# Mutating a minibinder against a DsrE/DsrF sulfur oxidation protein

The target is an intracellular sulfur oxidation protein of the DsrE/DsrF family from Candidatus Kentron sp. TC, possibly just one domain of it. The binding site spans two helical segments, adjoining loops and a separate loop nearer the N-terminus.

Target sequence: MKLKLFATCLTSLALIGAPVLADDAKDFWNKGNCPVKTKWTDSAGKPISLDEKFGKGAGEATRCLGETKDIKALYRVNRVCEDIPACAKPYILGNIKNQIADYEITHGMNSGDYKIAVVIGDGWKLTLDNNAAKRHPETNPFQSRMEEIVKHPSVTVLLCQNAAHAQGIVKENMIEGIGFVTAEVSAVADLQEAGYRYVEP

Starting 73-residue minibinder: SDPAEDLGDMTWFEALRLLKQALQTQEGETLQEAFKRVFYEYRKETGRDNSLDLSEEELDEAIEAFIDEVQNN

All structures here were modeled, and all binding effects are computed estimates, untested by experiment. Each candidate added binder mutations to the incumbent, the best design up to that point.

## W12D and E29H

Binder W12, in helix 1, packed against target K97, I100, E148 and H152, while loop residue E29 grazed target K46 and P47. Modeling suggested that these mutations greatly loosened binding, and the starting design stayed.

No reliable pose emerged. Aspartate probably left the tryptophan's space unfilled and brought negative charge near target E148, though E29H may have contributed.

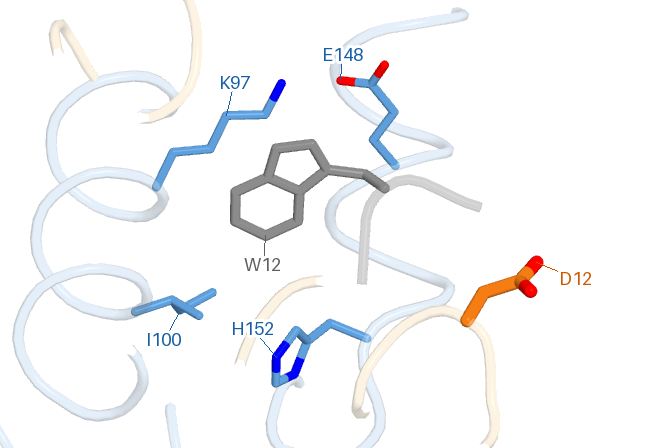
Binder W12D overlaid on the incumbent's pose near target K97, I100, E148 and H152, with the old side chain gray, the new one orange and target residues blue. Throughout, dashed lines are the polar contacts of just the one model drawn; the text follows the consensus of the predictions, so the two can differ.

## R17E and E69Q

Binder R17 had no steady contact. E69, in helix 3, formed a salt bridge with target K97 and lay near target E148. With these mutations installed, the candidate was predicted to be a far inferior binder.

Q69 only brushed target K97, and E17 sat near the like-charged target E104. Binder L16 and K20 also lost packing on target I100 and E104, respectively. The lost salt bridge and new repulsion plausibly both hurt.

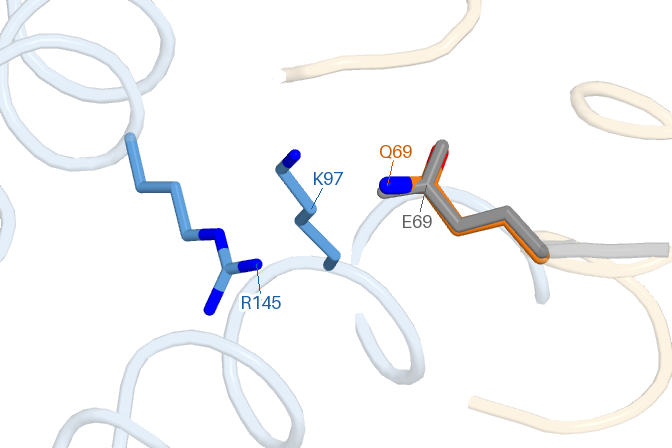
Binder E69Q with target K97 and R145.

## L16S, L23I and Q26R

Binder L16 packed on target I100, A101 and I105, and L23 on target K37, T38 and P47. Q26 touched target P47 and hydrogen-bonded through its backbone to target K37. The mutations made the candidate much inferior to the incumbent in predicted binding.

Its placement was uncertain. Serine likely gave up hydrophobic packing, while arginine added positive charge near a target lysine.

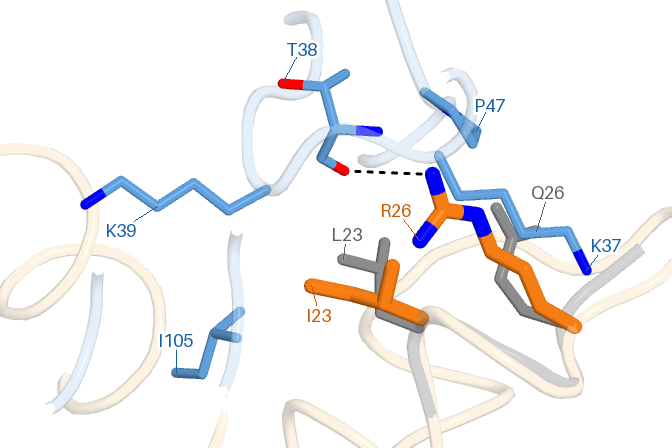
Binder L23I and Q26R with target K37, T38, K39, P47 and I105.

## F13I and L16W

Binder F13 rested on target K151, H152 and P153, and L16 on the hydrophobic patch around target I105. Relative to the incumbent, this pair sharply weakened the modeled association.

The complex had no dependable arrangement. Tryptophan may have been too bulky for the patch, although F13I was not tested separately.

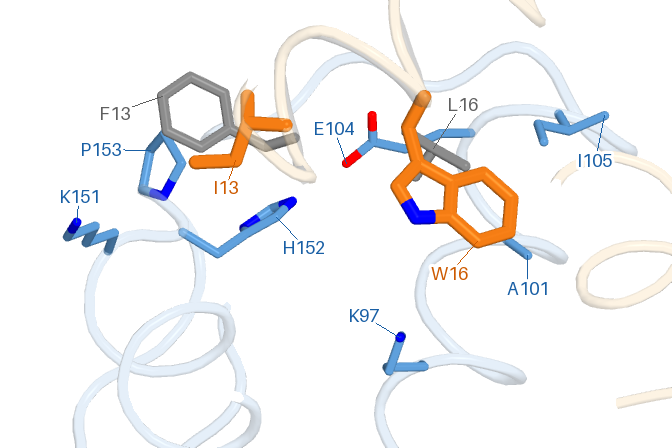
Binder L16W and F13I with target K97, A101, E104, I105 and K151 to P153.

## G28Q, T30Y and Q71A

Binder G28 made a backbone hydrogen bond to target K46, T30 packed on target G45, and Q71 hydrogen-bonded to target T41 and the K39 backbone. For this candidate, the computed result was a large loss of binding.

No convincing pose was found. Alanine cannot make glutamine's side-chain hydrogen bonds, and larger residues at 28 and 30 may have distorted the binder loop.

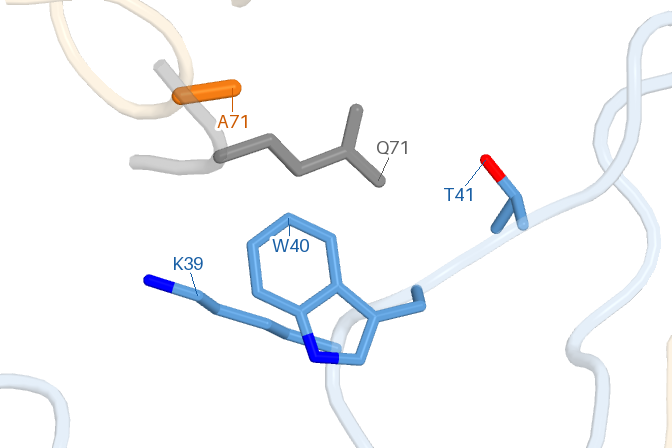
Binder Q71A overlaid on the incumbent's pose near target K39, W40 and T41.

## L23F and E29A

Binder L23 sat against target K37, T38 and P47, while E29 only skimmed target K46 and P47. The predicted consequence was greatly weakened binding.

The pose was unresolved. Phenylalanine may have crowded the target loop, or losing glutamate may have removed an attraction to its lysines.

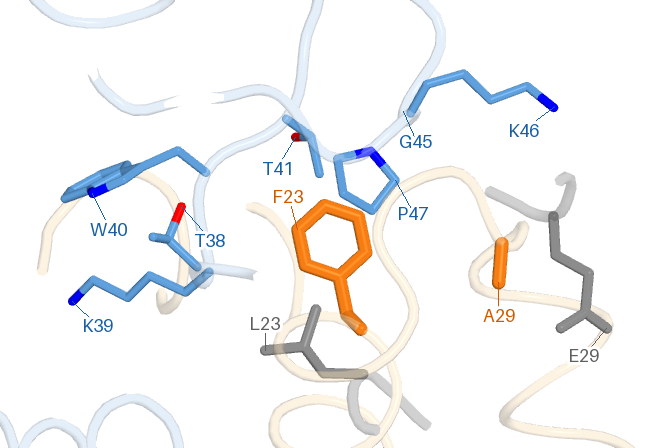
Binder L23F and E29A overlaid on the incumbent's pose near target T38 to T41 and G45 to P47.

## K20Q, T30I and L31R

Binder K20 packed on target E104, I105 and G108, hydrogen-bonding to target N110 and the G108 and M109 backbones. T30 touched target G45. L31, in helix 2, packed on target T41 and shared a backbone hydrogen bond with G45. The model suggested much looser binding than the incumbent's.

It could not place the binder reliably. All three mutations altered contacting residues, so none could be singled out.

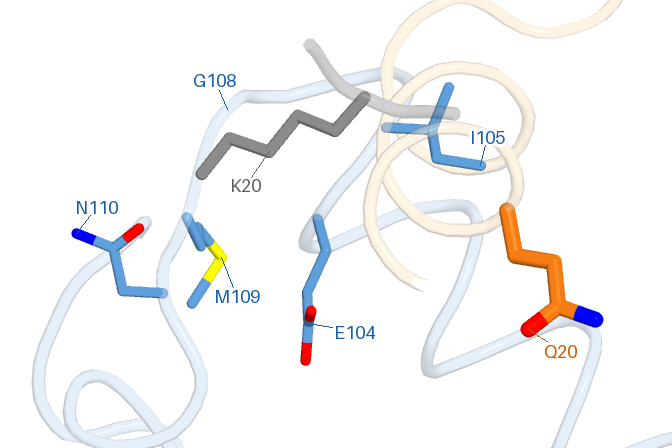
Binder K20Q overlaid on the incumbent's pose near target E104, I105 and G108 to N110.

## L31I and Q71L

Binder L31 and Q71 both met target T41, through packing and a hydrogen bond respectively. With these substitutions, the binder was expected to be far inferior.

No trustworthy pose resulted. Leucine lacks glutamine's hydrogen-bonding amide, and isoleucine's branching near the backbone may have fitted poorly.

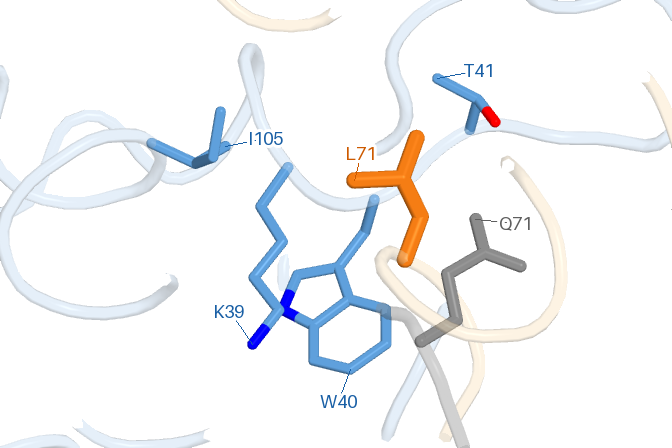
Binder Q71L with target K39, W40, T41 and I105.

## S1D and Q26A

Binder S1 had no consistent contact, while Q26 touched target P47 and bonded through its backbone to target K37. In predicted binding, the candidate was superior and became the incumbent, carrying both mutations forward.

D1 grazed target R145. A26 kept the backbone bond but lost the P47 packing, and binder D2 stopped packing on target E148. Easing that acid-to-acid contact may have helped, and the Q26 side chain appeared dispensable.

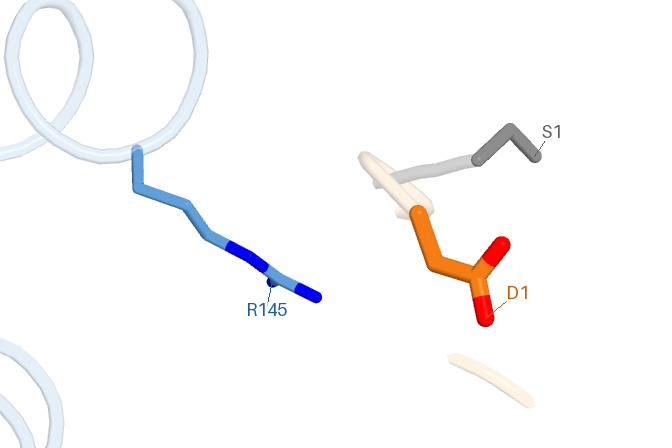
Binder S1D with target R145.

## D1E, D2T and Q24Y

Binder D1 brushed target R145, D2 brushed target S144 and R145, and Q24 lightly touched target K37. These mutations strengthened the computed association, and all three passed into the new incumbent.

E1 made no steady contact. T2 packed on target S144, R145 and E148 and hydrogen-bonded to E148, which suits a neutral hydroxyl better than another acid. Y24 hydrogen-bonded to the backbone of target I105, T106 and G108, where a helix ends. Either new set of contacts could explain the gain.

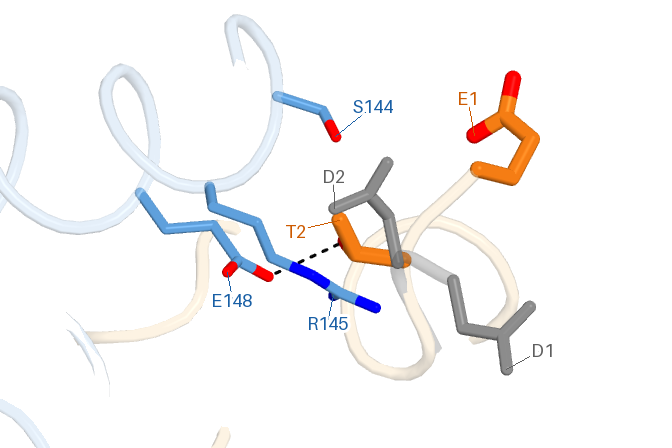
Binder D2T and D1E with target S144, R145 and E148.

## R17F, E29R and E69D

Binder R17 grazed target E104, and E29 grazed target K46 and P47. E69 now formed salt bridges with both target K97 and R145. The predicted result was a heavy loss of binding relative to the incumbent.

The binder's position was uncertain. Aspartate kept the charge but perhaps lacked the reach, while R29 may have repelled target K46.

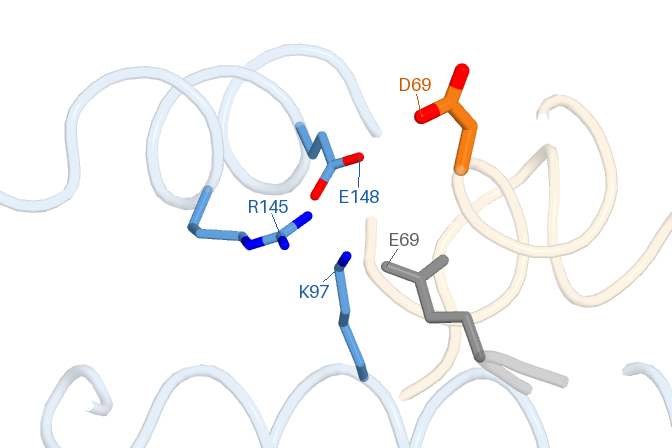
Binder E69D overlaid on the incumbent's pose near target K97, R145 and E148.

## T2Y, L16K and Y24H

Binder T2 hydrogen-bonded to target E148, L16 packed on target A101, E104 and I105, and Y24 bonded to the target backbone. The modeled consequence was severely weakened binding.

No credible pose remained. Plausibly, tyrosine was oversized at 2, lysine disrupted hydrophobic packing at 16, or histidine fell short at 24.

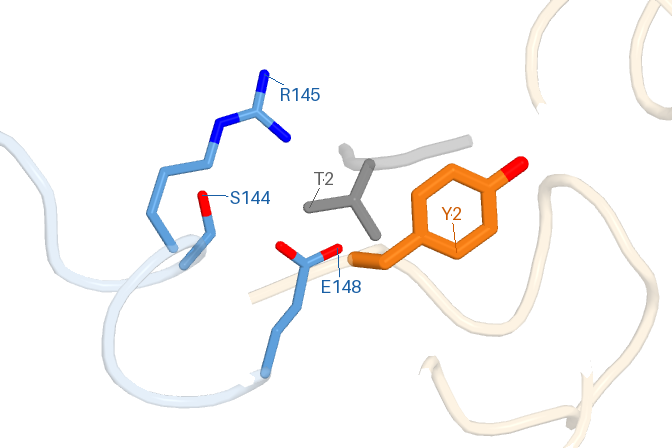
Binder T2Y overlaid on the incumbent's pose near target S144, R145 and E148.

## F13I, K20Q and E27D

Binder F13 lay on target H152 and P153, K20 bonded to target G108, M109 and N110, and E27 had no regular partner. Modeling suggested that these mutations loosened binding, so the incumbent stayed.

I13 kept both contacts and added target K151, while D27 remained unengaged. Q20 bonded to the target E104 and M109 backbones, losing lysine's packing and its G108 and N110 bonds, a likely cost. Binder W12 gained target I149, and L16 lost target A101. Since a pose survived, neither F13I nor K20Q seemed sufficient to explain the earlier, larger losses.

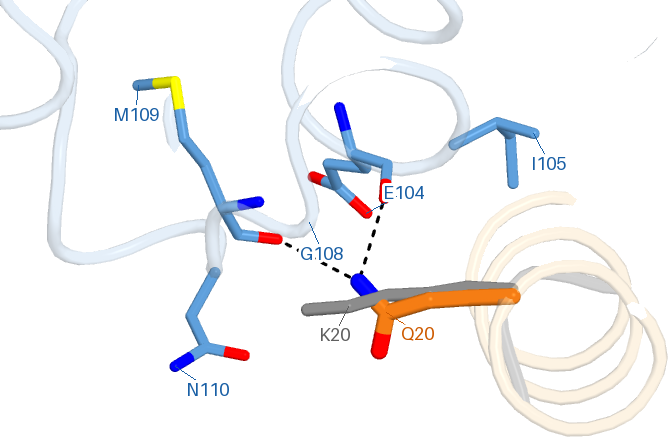
Binder K20Q with target E104, I105 and G108 to N110.

## K20V and E69L

Binder K20 hydrogen-bonded around target G108 to N110, and E69 paired with target K97 and R145. With both replaced, the candidate was predicted to bind far worse.

It had no reliable pose, probably because neither hydrocarbon side chain could supply the lost hydrogen bonds or salt bridges.

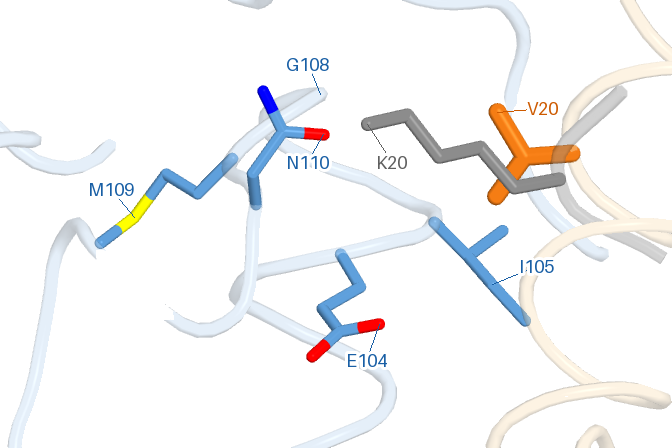
Binder K20V with target E104, I105 and G108 to N110.

## T30V, E69D and Q71H

Binder T30 packed on target G45 and K46, E69 bridged target K97 and R145, and Q71 bonded to target K39 and T41. In computed binding, this candidate fell far below the incumbent.

Its pose was unsettled. A shorter acid and a rigid histidine ring may have missed the polar partners, though T30V's share was unknown.

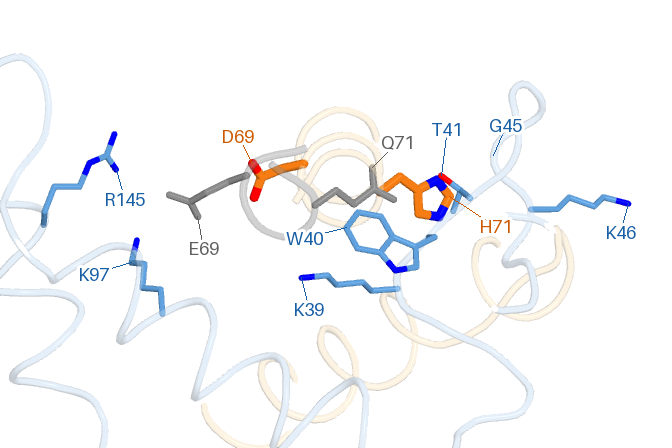
Binder E69D and Q71H with target K39 to T41, G45, K46, K97 and R145.

## T30S, S55D and Q71L

Binder T30 touched target G45 and K46, S55 had no lasting contact, and Q71 bonded to target T41 and the K39 backbone. These mutations greatly weakened the predicted association.

S30 retained only target G45, and D55 stayed unengaged. L71 packed on target K39 without either hydrogen bond. Binder V70 also lost its backbone bond to target K39, and L16 its packing on target A101. Losing the polar attachment to this loop likely mattered.

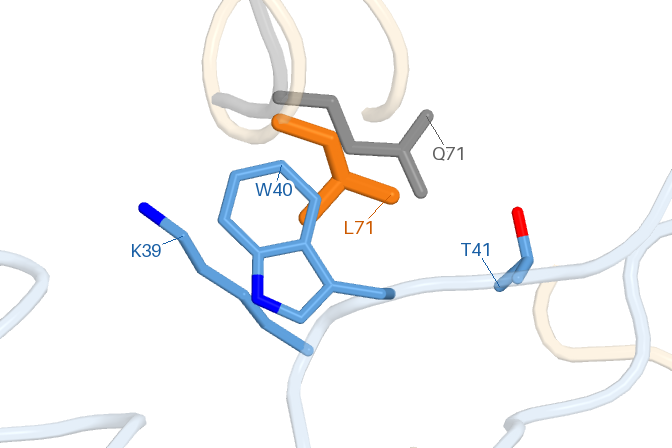
Binder Q71L with target K39, W40 and T41.

## What this target wants

The best design came from the D1E, D2T and Q24Y candidate. It differed from the start by S1E, D2T, Q24Y and Q26A, with a confidently modeled interface and far better predicted binding.

Final sequence: ETPAEDLGDMTWFEALRLLKQALYTAEGETLQEAFKRVFYEYRKETGRDNSLDLSEEELDEAIEAFIDEVQNN

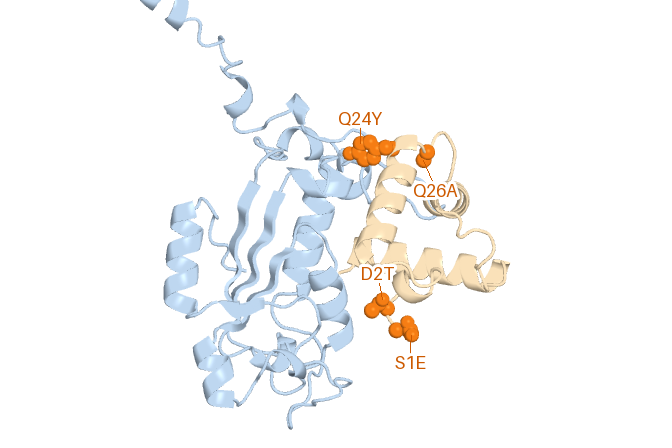
The final complex, with the target pale blue, the binder pale orange and side chains changed from the start as orange spheres.

Because mutations always came in groups, preferences at single positions are inferences. The predictions favor a hydrophobic face on binder helix 1: W12 against target I100 and H152, F13 on target H152 and P153, L16 and L19 on target I105, and L23 on target P47. Binder A26, G28, T30 and L31 line the target's K37 to P47 loop, partly through backbone bonds.

Around that face, the predictions favor polar groups with the right reach. Binder K20 and Y24 bond to the target backbone around G108, E69 pairs with target K97 and R145, and Q71 bonds to target K39 and T41. A small, neutral hydroxyl at binder position 2 suits target E148.

They argue against adding acids near target E104 or E148, charging or substantially resizing the central hydrophobic residues, and shortening or removing the polar groups at binder positions 20, 69 and 71.